The target is an NAD(P)-dependent dehydrogenase from Actinomycetes, a member of the short-subunit alcohol dehydrogenase family. Its site combines helices and loops, and the binder is a 120-residue nanobody.

Target sequence: MTEQEFAGRVALVTGAASGIGRASALALAAEGASVMVADLNAAGAAETVALIEAAGGLADSVEADVTDERAVAAMVAATVDRFGGLDIAHNNAGASGRSTRITETDLDNWNLIIGANLTSVFLCLREELRIMSAQGSGVIVNTASVSSRTGQATLAAYGAAKHGVSGLTKAAAMEHAGQGIRINAVAPGFTRTPMIEQEMAKNPVWATSALDAIPLGRGARPQEIADVVVWLCSRRSSFVVGQTIYSDGGVTVGRKVRAPQ

Starting nanobody: ELQLVESGGGLVQAGGSLTVSCAASGDTDLINVMGWSRQAPGKERELVAEIARSGLTYYADTVKGRFTISRDNAKNTLYLQMNSLKPEDTAMYYCAAYLEGSFETGDQHWGQGTQVTVSG

The predicted pose of the binder on its target:
């Protein structure tokens, strides 16, 4: 990336208190963006702001529940009020689902997962695009998943939501491409967030089983997912529109080649 | 819905042996990894042993050589054979399972536990 790719740009990142969202906020700020850090976890959001400021960047935080229509509207308005516009959005907030067979997934759990992972993206897009359409410019990245194109047992609601994010990305992109707005998704694979690192340390067989499925033989660092987000926001992806980019270590491409037995 | 029910706990003298078991019901065909964890009063829960569908196992250093984890897929039952028990092994023993898809979510299912008390 060239120096200060996003100088003078305003970015909003949801789910930015930790993990991929934090890495995205840090990476955008490192390239010169002013970043609004949005999350339900106010303390974690403040920590992300402190990290950006320690590195010489500009950030602020907002506590927001992305499943609440009014909270989303307030979050976007606060971003514009604080920084003067909205050029980049990374809609990353979501919730960990529960692993349940479809016949055991009650409607409340279904609605929770759809709300947190799909409806929330719709709510964010609606507010962000109102601003970006008026500006005649903008870039949006939605966080999808390897579950956006795979069927994983026990993940029916989550898989439906993440397929829906990919579909929503396509529809929004077609509506807004002529307005100078690009909309894409990143689809992460197994990503070694601090929480996942703790789970791996506490559960060695589970960790080994997870890694065995990945052709690269390891999980991603959150920074590796953020690098794709930065690329999708940059001039270097100017012809990439409505796409879901799978950053998954090869897990959805085919069968992993094993060493000779 | 996956259900995990532990049994076989009890009071045992130091140096003795005990087998705890975990009966799984519901979504048992979707279980990928199972394990035993334990929690002593005032301590954090710690992993004791794990077993994958493939047969790959892990044992905590504190129990290696004394405990054996095994799984009977026909009965959907997980076992922990505990030999040469020490007072330090006194804890509530919990059965846990990761289903298919858990690599995306980190979601883990737990039983309610069975108490093992080692005296002497």
């Amino acid at each position: 990336m060239t120096e200060q790719e996003f100088a003078g740009r305003v970015a909003l990142v949801t789910g930015a208190a930790s993990g991929i969202g934090r890495a995205s906020a840090l990476a955008l700020a490192a390239e010169g963006a002013s970043v609004m850090v949005a999350d339900l976890n106010a303390a974690g959001a403040a920590e992300t702001v402190a990290l950006i400021e320690a590195a010489g960047g500009l950030a602020d935080s907002v506590e927001a529940d992305v499943t609440d229509e009014r909270a989303v509207a307030a979050m976007v308005a606060a971003t514009v009020d604080r920084f003067g516009g909205l050029d980049i959005a990374h809609n990353n907030a979501g919730a960990s689902g529960r692993s349940t067979r479809i016949t055991e997934t009650d409607l409340d759990n279904w609605n929770l997962i759809i709300g947190a992972n799909l409806t929330s993206v719709f709510l964010c897009l609606r507010e962000e695009l109102r601003i970006m359409s008026a500006q005649g410019s903008g870039v949006i990245v939605n966080t999808a998943s390897v579950s956006s194109r795979t069927g994983q047992a026990t993940l029916a609601a989550y898989g439906a939501a993440k397929h829906g994010v990919s579909g929503l990305t396509k529809a929004a992109a077609m509506e807004h491409a002529g307005q100078g707005i690009r909309i894409n998704a990143v689809a992460p694979g197994f990503t070694r967030t601090p929480m996942i690192e703790q789970e791996m340390a506490k559960n060695p067989v589970w960790a080994t089983s997870a890694l065995d499925a990945i052709p690269l033989g390891r999980g991603a660092r959150p920074q590796e997912i953020a690098d794709v987000v930065v690329w999708l926001c940059s001039r270097r992806s100017s012809f990439v529109v409505g796409q879901t980019i799978y950053s998954d270590g090869g897990v959805t491409v085919g069968r992993k080649v094993r060493a000779p037995q | 819905e996956l259900q995990l029910v532990e049994s076989g706990g009890g009071l045992v003298q130091a140096g003795g042996s005990l087998t705890v078991s975990c009966a799984a019901s519901g979504d048992t065909d979707l279980i990928n990894v199972m394990g035993w964890s334990r929690q002593a009063p005032g301590k954090e829960r710690e992993l004791v042993a794990e077993i994958a569908r493939s047969g790959l196992t892990y044992y905590a250093d504190t129990v290696k050589g004394r405990f054996t984890i095994s799984r009977d897929n026909a009965k959907n039952t997980l076992y922990l054979q505990m030999n040469s028990l020490k007072p330090e092994d006194t804890a509530m023993y919990y059965c846990a399972a990761y289903l298919e898809g858990s690599f995306e979510t980190g979601d883990q299912h737990w039983g309610q536990g069975t108490q093992v008390t080692v005296s002497g």

The site includes target loop residues S96, R98, S99 and R101, a patch from Q152 to Y158, and a mostly helical stretch from I196 to A210. Numbering runs sequentially along each chain and follows no antibody scheme. All structures here are predicted, and the outcomes are computed from them rather than measured. Each variant is built on the working design, the best so far, and compared with it.

## Y58H

In the binder's CDR2, Y58 rests against target P204. What happens with histidine there?

The prediction is essentially unchanged, and Y58 stays. Histidine also lies against P204, suggesting that either flat ring can cover this proline.

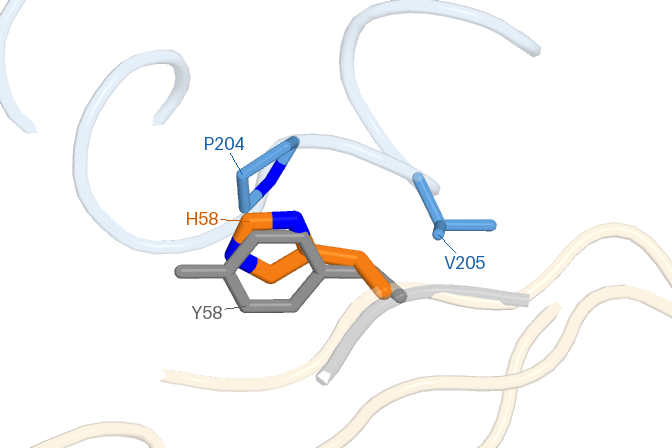
Y58H beside target P204 and V205, with the old side chain gray, the new one orange and target residues blue. The close-ups each come from a single predicted structure, whose polar contacts are dashed; the text counts only contacts that most of the models share.

## L99W

L99, in the binder's CDR3, touches target S99 and T154. How does tryptophan fare in its place?

It comes out far behind in the prediction and is dropped. No reliable binding arrangement emerges, so its contacts are unknown. The double ring may be too large for the space leucine occupies.

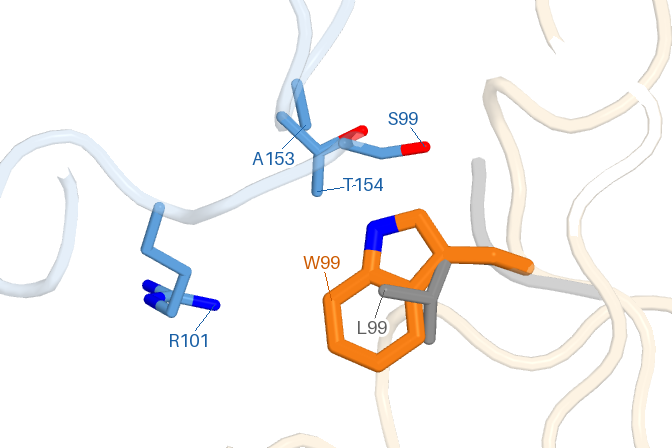
L99W with target S99, R101, A153 and T154.

## L99K

What if the same leucine, lying against target S99 and T154, becomes lysine?

This is expected to reduce affinity greatly, and the nanobody again cannot be placed with confidence. Lysine may bring a charge into a sheltered spot. Together, the two substitutions suggest a preference for a moderately sized nonpolar side chain, and L99 remains.

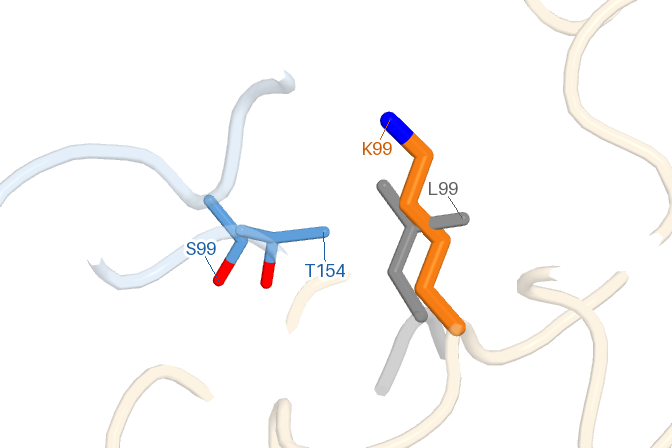
L99K with target S99 and T154.

## D29E and Y98L

Binder D29, in CDR1, forms a salt bridge with target R101. In CDR3, Y98 hydrogen-bonds to target E199 and N203 and leans on W206. What do D29E and Y98L do together?

They are predicted to destabilize the complex severely, and neither is kept. The resulting pose is uncertain. Glutamate preserves the charge while leucine loses both ring and hydroxyl, so Y98L is the likelier cause, although the pair cannot establish that.

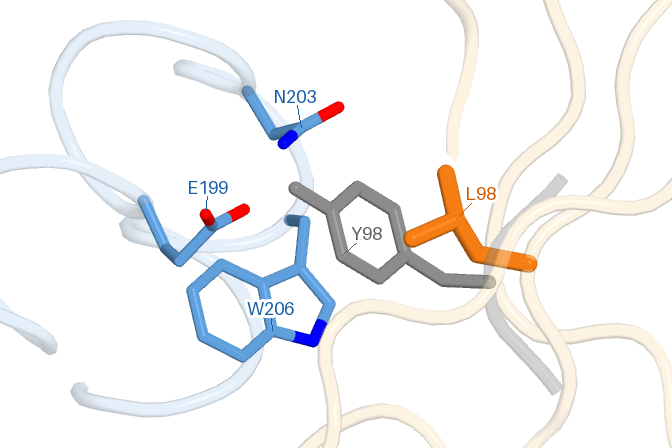
Y98L with target E199, N203 and W206.

## F103W

F103 in CDR3 lies against target helix residues W206, S209 and A210. Does tryptophan help or hurt?

It is expected to hurt, so phenylalanine stays. The new ring instead meets target V146 and F190 and hydrogen-bonds to Q152. Binder D107 also gains a salt bridge to target R98, and binder Q108 a hydrogen bond to target N203. These additions apparently do not repay leaving the helix.

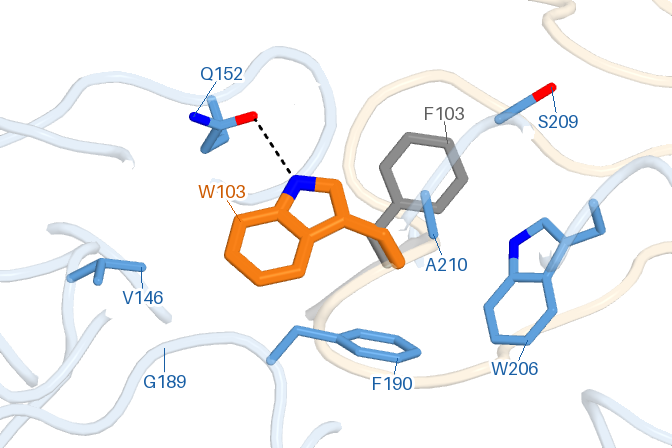
F103W with target V146, Q152, F190, W206, S209 and A210.

## E100L

Binder E100 in CDR3 makes a backbone hydrogen bond to target T154. What follows from substituting leucine?

The variant comes out about level in the prediction and is not adopted. Leucine only grazes target Q152, A153 and T154, while binder G101 takes over the backbone bond and binder E104 gains one to target S96. The side chain at this position probably contributes little.

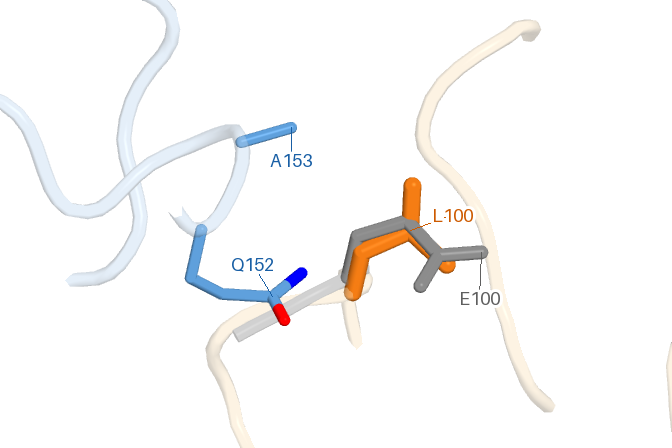
E100L with target Q152 and A153.

## L56R

L56 in CDR2 contacts target V205 and T208. How does arginine compare?

Arginine is expected to reduce affinity, and leucine is retained. It still touches T208 and forms a salt bridge with target D212, but loses V205. A salt bridge that competes with water may be worth less than that nonpolar contact.

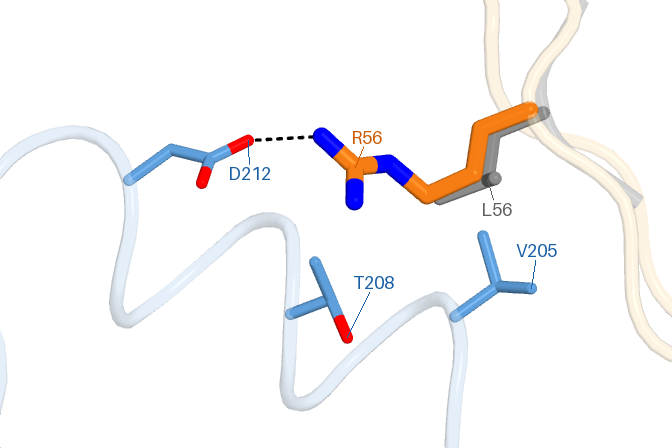
L56R with target V205, T208 and D212.

## Y98P

Binder Y98 engages target E199, N203 and W206. What does proline do here?

It falls far behind in the prediction, with no dependable pose, and is set aside. Like leucine, proline lacks the aromatic ring and hydroxyl, and it may also distort the base of CDR3. This time the loss can be traced to position 98 alone.

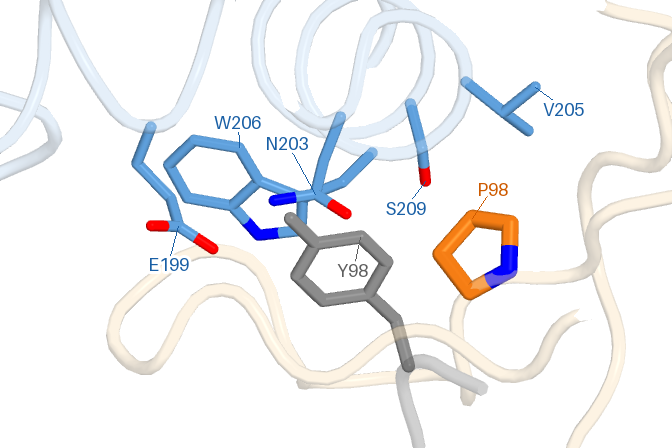
Y98P with target E199, N203, V205, W206 and S209.

## A52V

A52 in CDR2 lightly brushes target V205 and S209. What is the effect of valine?

Valine is expected to hurt badly, so alanine stays. No convincing complex is available to explain why, but the branched side chain may crowd the target helix or neighboring binder residues. Light contact need not mean spare room.

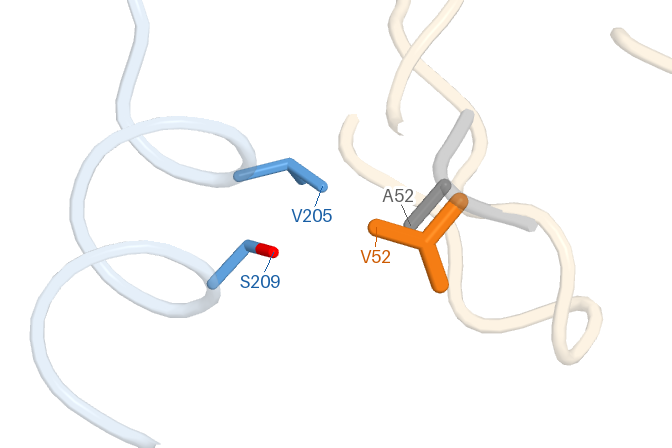
A52V with target V205 and S209.

## G106E

G106 in CDR3 has only glancing contact with target E199 and W206. How does glutamate fare?

It is predicted to destabilize the complex and is not kept. Glutamate reaches target I196 and W206, but contacts shift elsewhere: binder L99 leaves target T154, and binder E104 trades a hydrogen bond to target S145 for a backbone bond to S96. A negative charge may suit this nonpolar patch poorly, especially near E199.

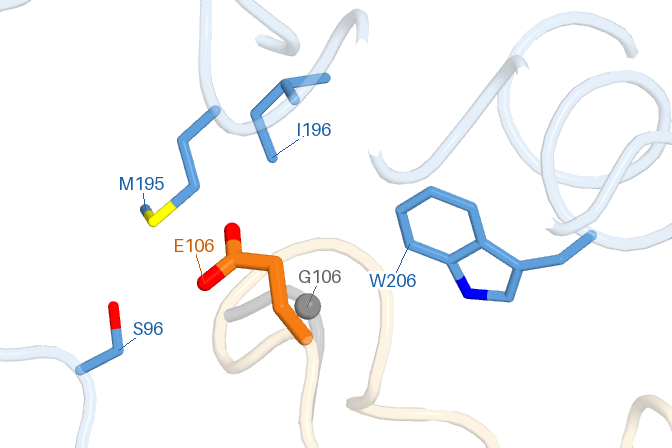
G106E with target S96, M195, I196 and W206.

## V33W and S102G

V33 in CDR1 touches target V205, and S102 in CDR3 hydrogen-bonds to target W206. What happens when they become tryptophan and glycine, respectively?

The pair is expected to reduce affinity sharply and is discarded. The nanobody has no trustworthy placement. Crowding by tryptophan, loss of the serine hydroxyl or a looser loop could each contribute.

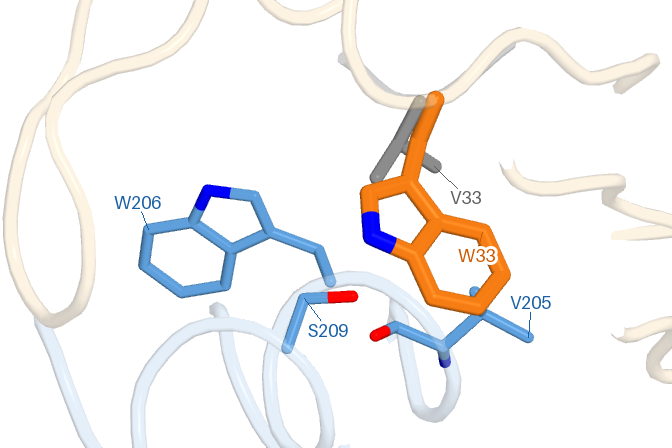
V33W laid onto the earlier design's pose, with target V205, W206 and S209.

## I51V

I51 in CDR2 scarcely reaches target V205. Does shortening it to valine matter?

The predicted effect is neutral, and the working design keeps isoleucine. Valine makes the same marginal contact, so the missing carbon probably does little at the interface.

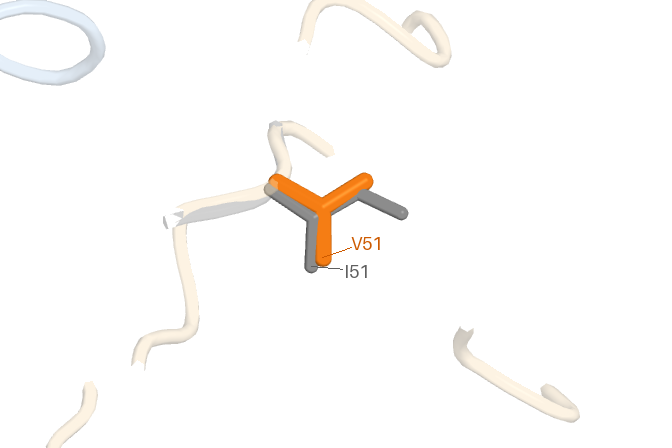
I51V, with no target residue close enough to be drawn.

## G101S

G101 in CDR3 skims target S99 and the loop from Q152 to L155. What does serine change?

It is expected to enhance affinity, and G101S joins the working design. Serine hydrogen-bonds to target S99 and T154 and sits against L155. Some contacts disappear, including binder T105's bond to S99 and binder L99's contact with T154. A small hydroxyl side chain seems well suited to bridging these polar loops.

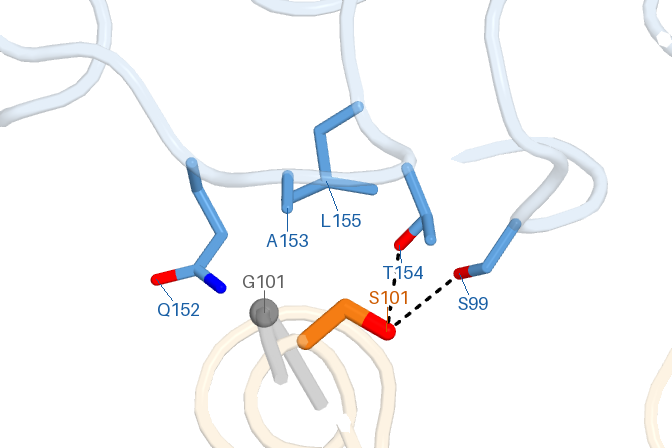
G101S with target S99, Q152, A153, T154 and L155.

## T105Q

Binder T105 in CDR3 now rests on target S96. How does glutamine compare?

This variant comes out far behind in the prediction and is not carried forward. Without a reliable pose, contacts offer no explanation. Threonine's branched side chain may help hold this version of the loop in shape.

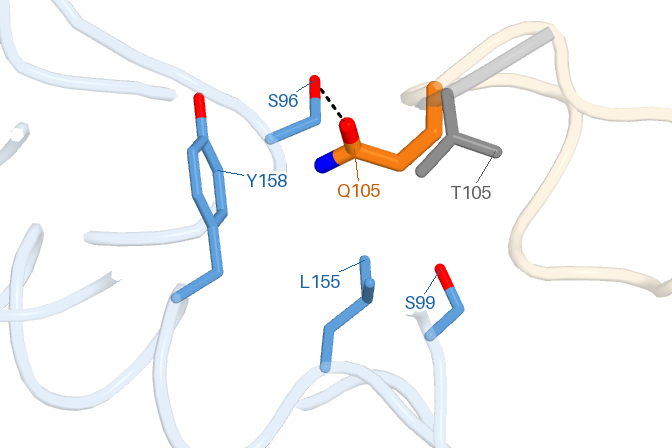
T105Q with target S96, S99, L155 and Y158.

## Q108K

Q108 in CDR3 lies just within reach of target E199 and N203. What does lysine bring?

Lysine is predicted to stabilize the complex, so the working design now carries Q108K alongside G101S. It forms a hydrogen bond to N203. Its positive charge may also complement E199, although no salt bridge appears.

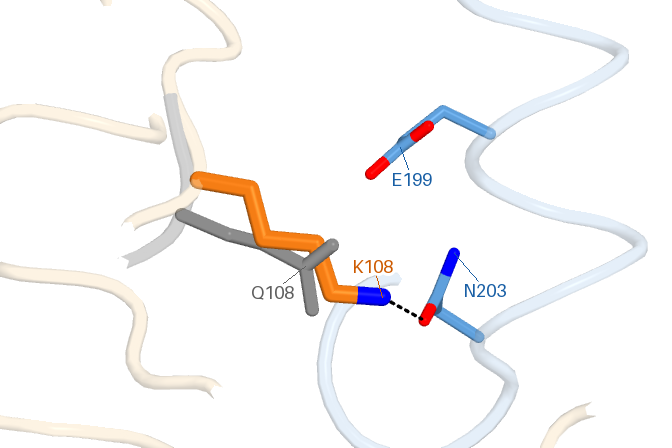
Q108K with target E199 and N203.

## V33F and E50L

Binder V33 now contacts target V205 and W206. E50 in CDR2 touches target N203 and V205 and hydrogen-bonds to the V205 backbone. What results from combining V33F and E50L?

The combination is expected to hurt greatly, and both original residues stay. No credible pose emerges. Leucine's side chain cannot make the hydrogen bond, and phenylalanine may crowd the helix, as tryptophan may have done. Neither substitution is tested alone.

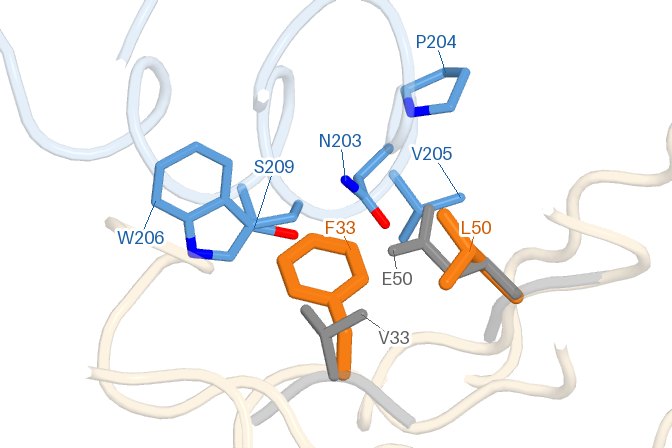
E50L and V33F laid onto the earlier design's pose, with target N203, P204, V205, W206 and S209.

## T105Q and G106P

Binder T105 touches target S96, while binder G106 grazes target E199 and W206. How do T105Q and G106P fare together?

They come out ahead in the prediction, and both are kept. Glutamine spans target S96, L155 and Y158, proline settles against target I196 and W206, and binder S101 gains contact with target Q152.

Proline covers the patch that glutamate reached, but without a charge, and its rigidity may steer glutamine into place. That could explain the contrast with T105Q alone. However, G106P is never tested separately, and K108 is now present too, so the credit cannot be divided.

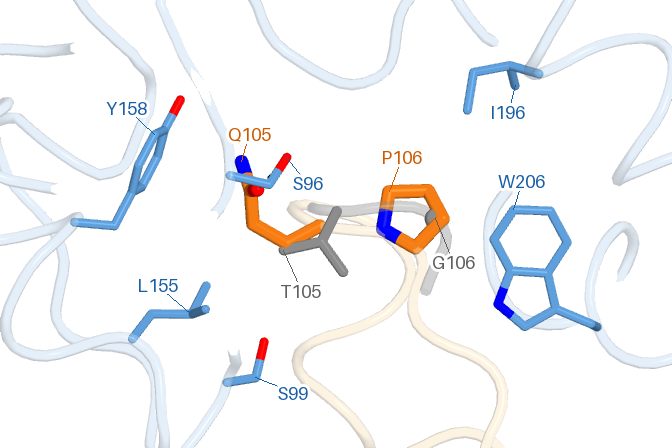
T105Q and G106P with target S96, S99, L155, Y158, I196 and W206.

## The resulting design

The best design overall carries G101S, T105Q, G106P and Q108K, all in CDR3. It comes out far ahead of the starting nanobody in the prediction, with a confidently modelled interface.

Final sequence: ELQLVESGGGLVQAGGSLTVSCAASGDTDLINVMGWSRQAPGKERELVAEIARSGLTYYADTVKGRFTISRDNAKNTLYLQMNSLKPEDTAMYYCAAYLESSFEQPDKHWGQGTQVTVSG

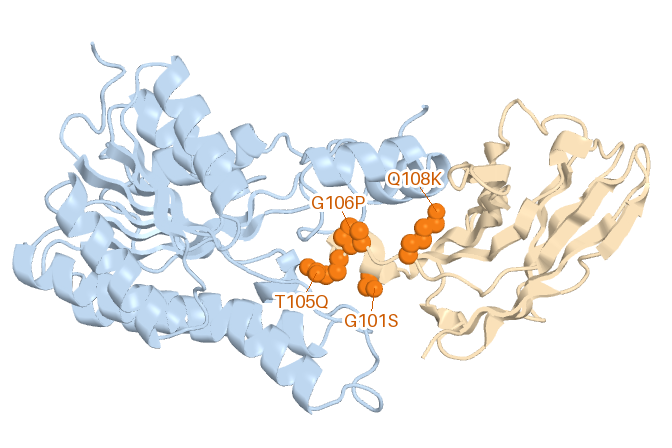
The whole final complex, with the target pale blue, the binder pale orange and side chains that differ from the start as orange spheres.

## What this target wants

The predictions favor a close fit around target N203 to W206. On the binder, that means tyrosine at 98 for its ring and hydroxyl, alanine at 52, and nonpolar L56 and F103. Binder V33, E50 and S102 also contact this stretch, and acidic D27 and D29 pair with target R101, though their individual contributions are untested.

Within CDR3, the predictions favor leucine at 99, a small hydroxyl at 101 facing target T154, and lysine at 108 reaching target N203. Glutamine at 105 is favored in the design that also has P106 and K108, with the proline covering target I196 and W206. Binder positions 51, 58 and 100 tolerate the substitutions tried, without gain.

The predictions argue against extra bulk at binder positions 52, 99 and 103, positive charge at 56 or 99, negative charge at 106, and loss of Y98. Added contacts do not ensure a better outcome, and a substitution needs to be judged together with its neighbors.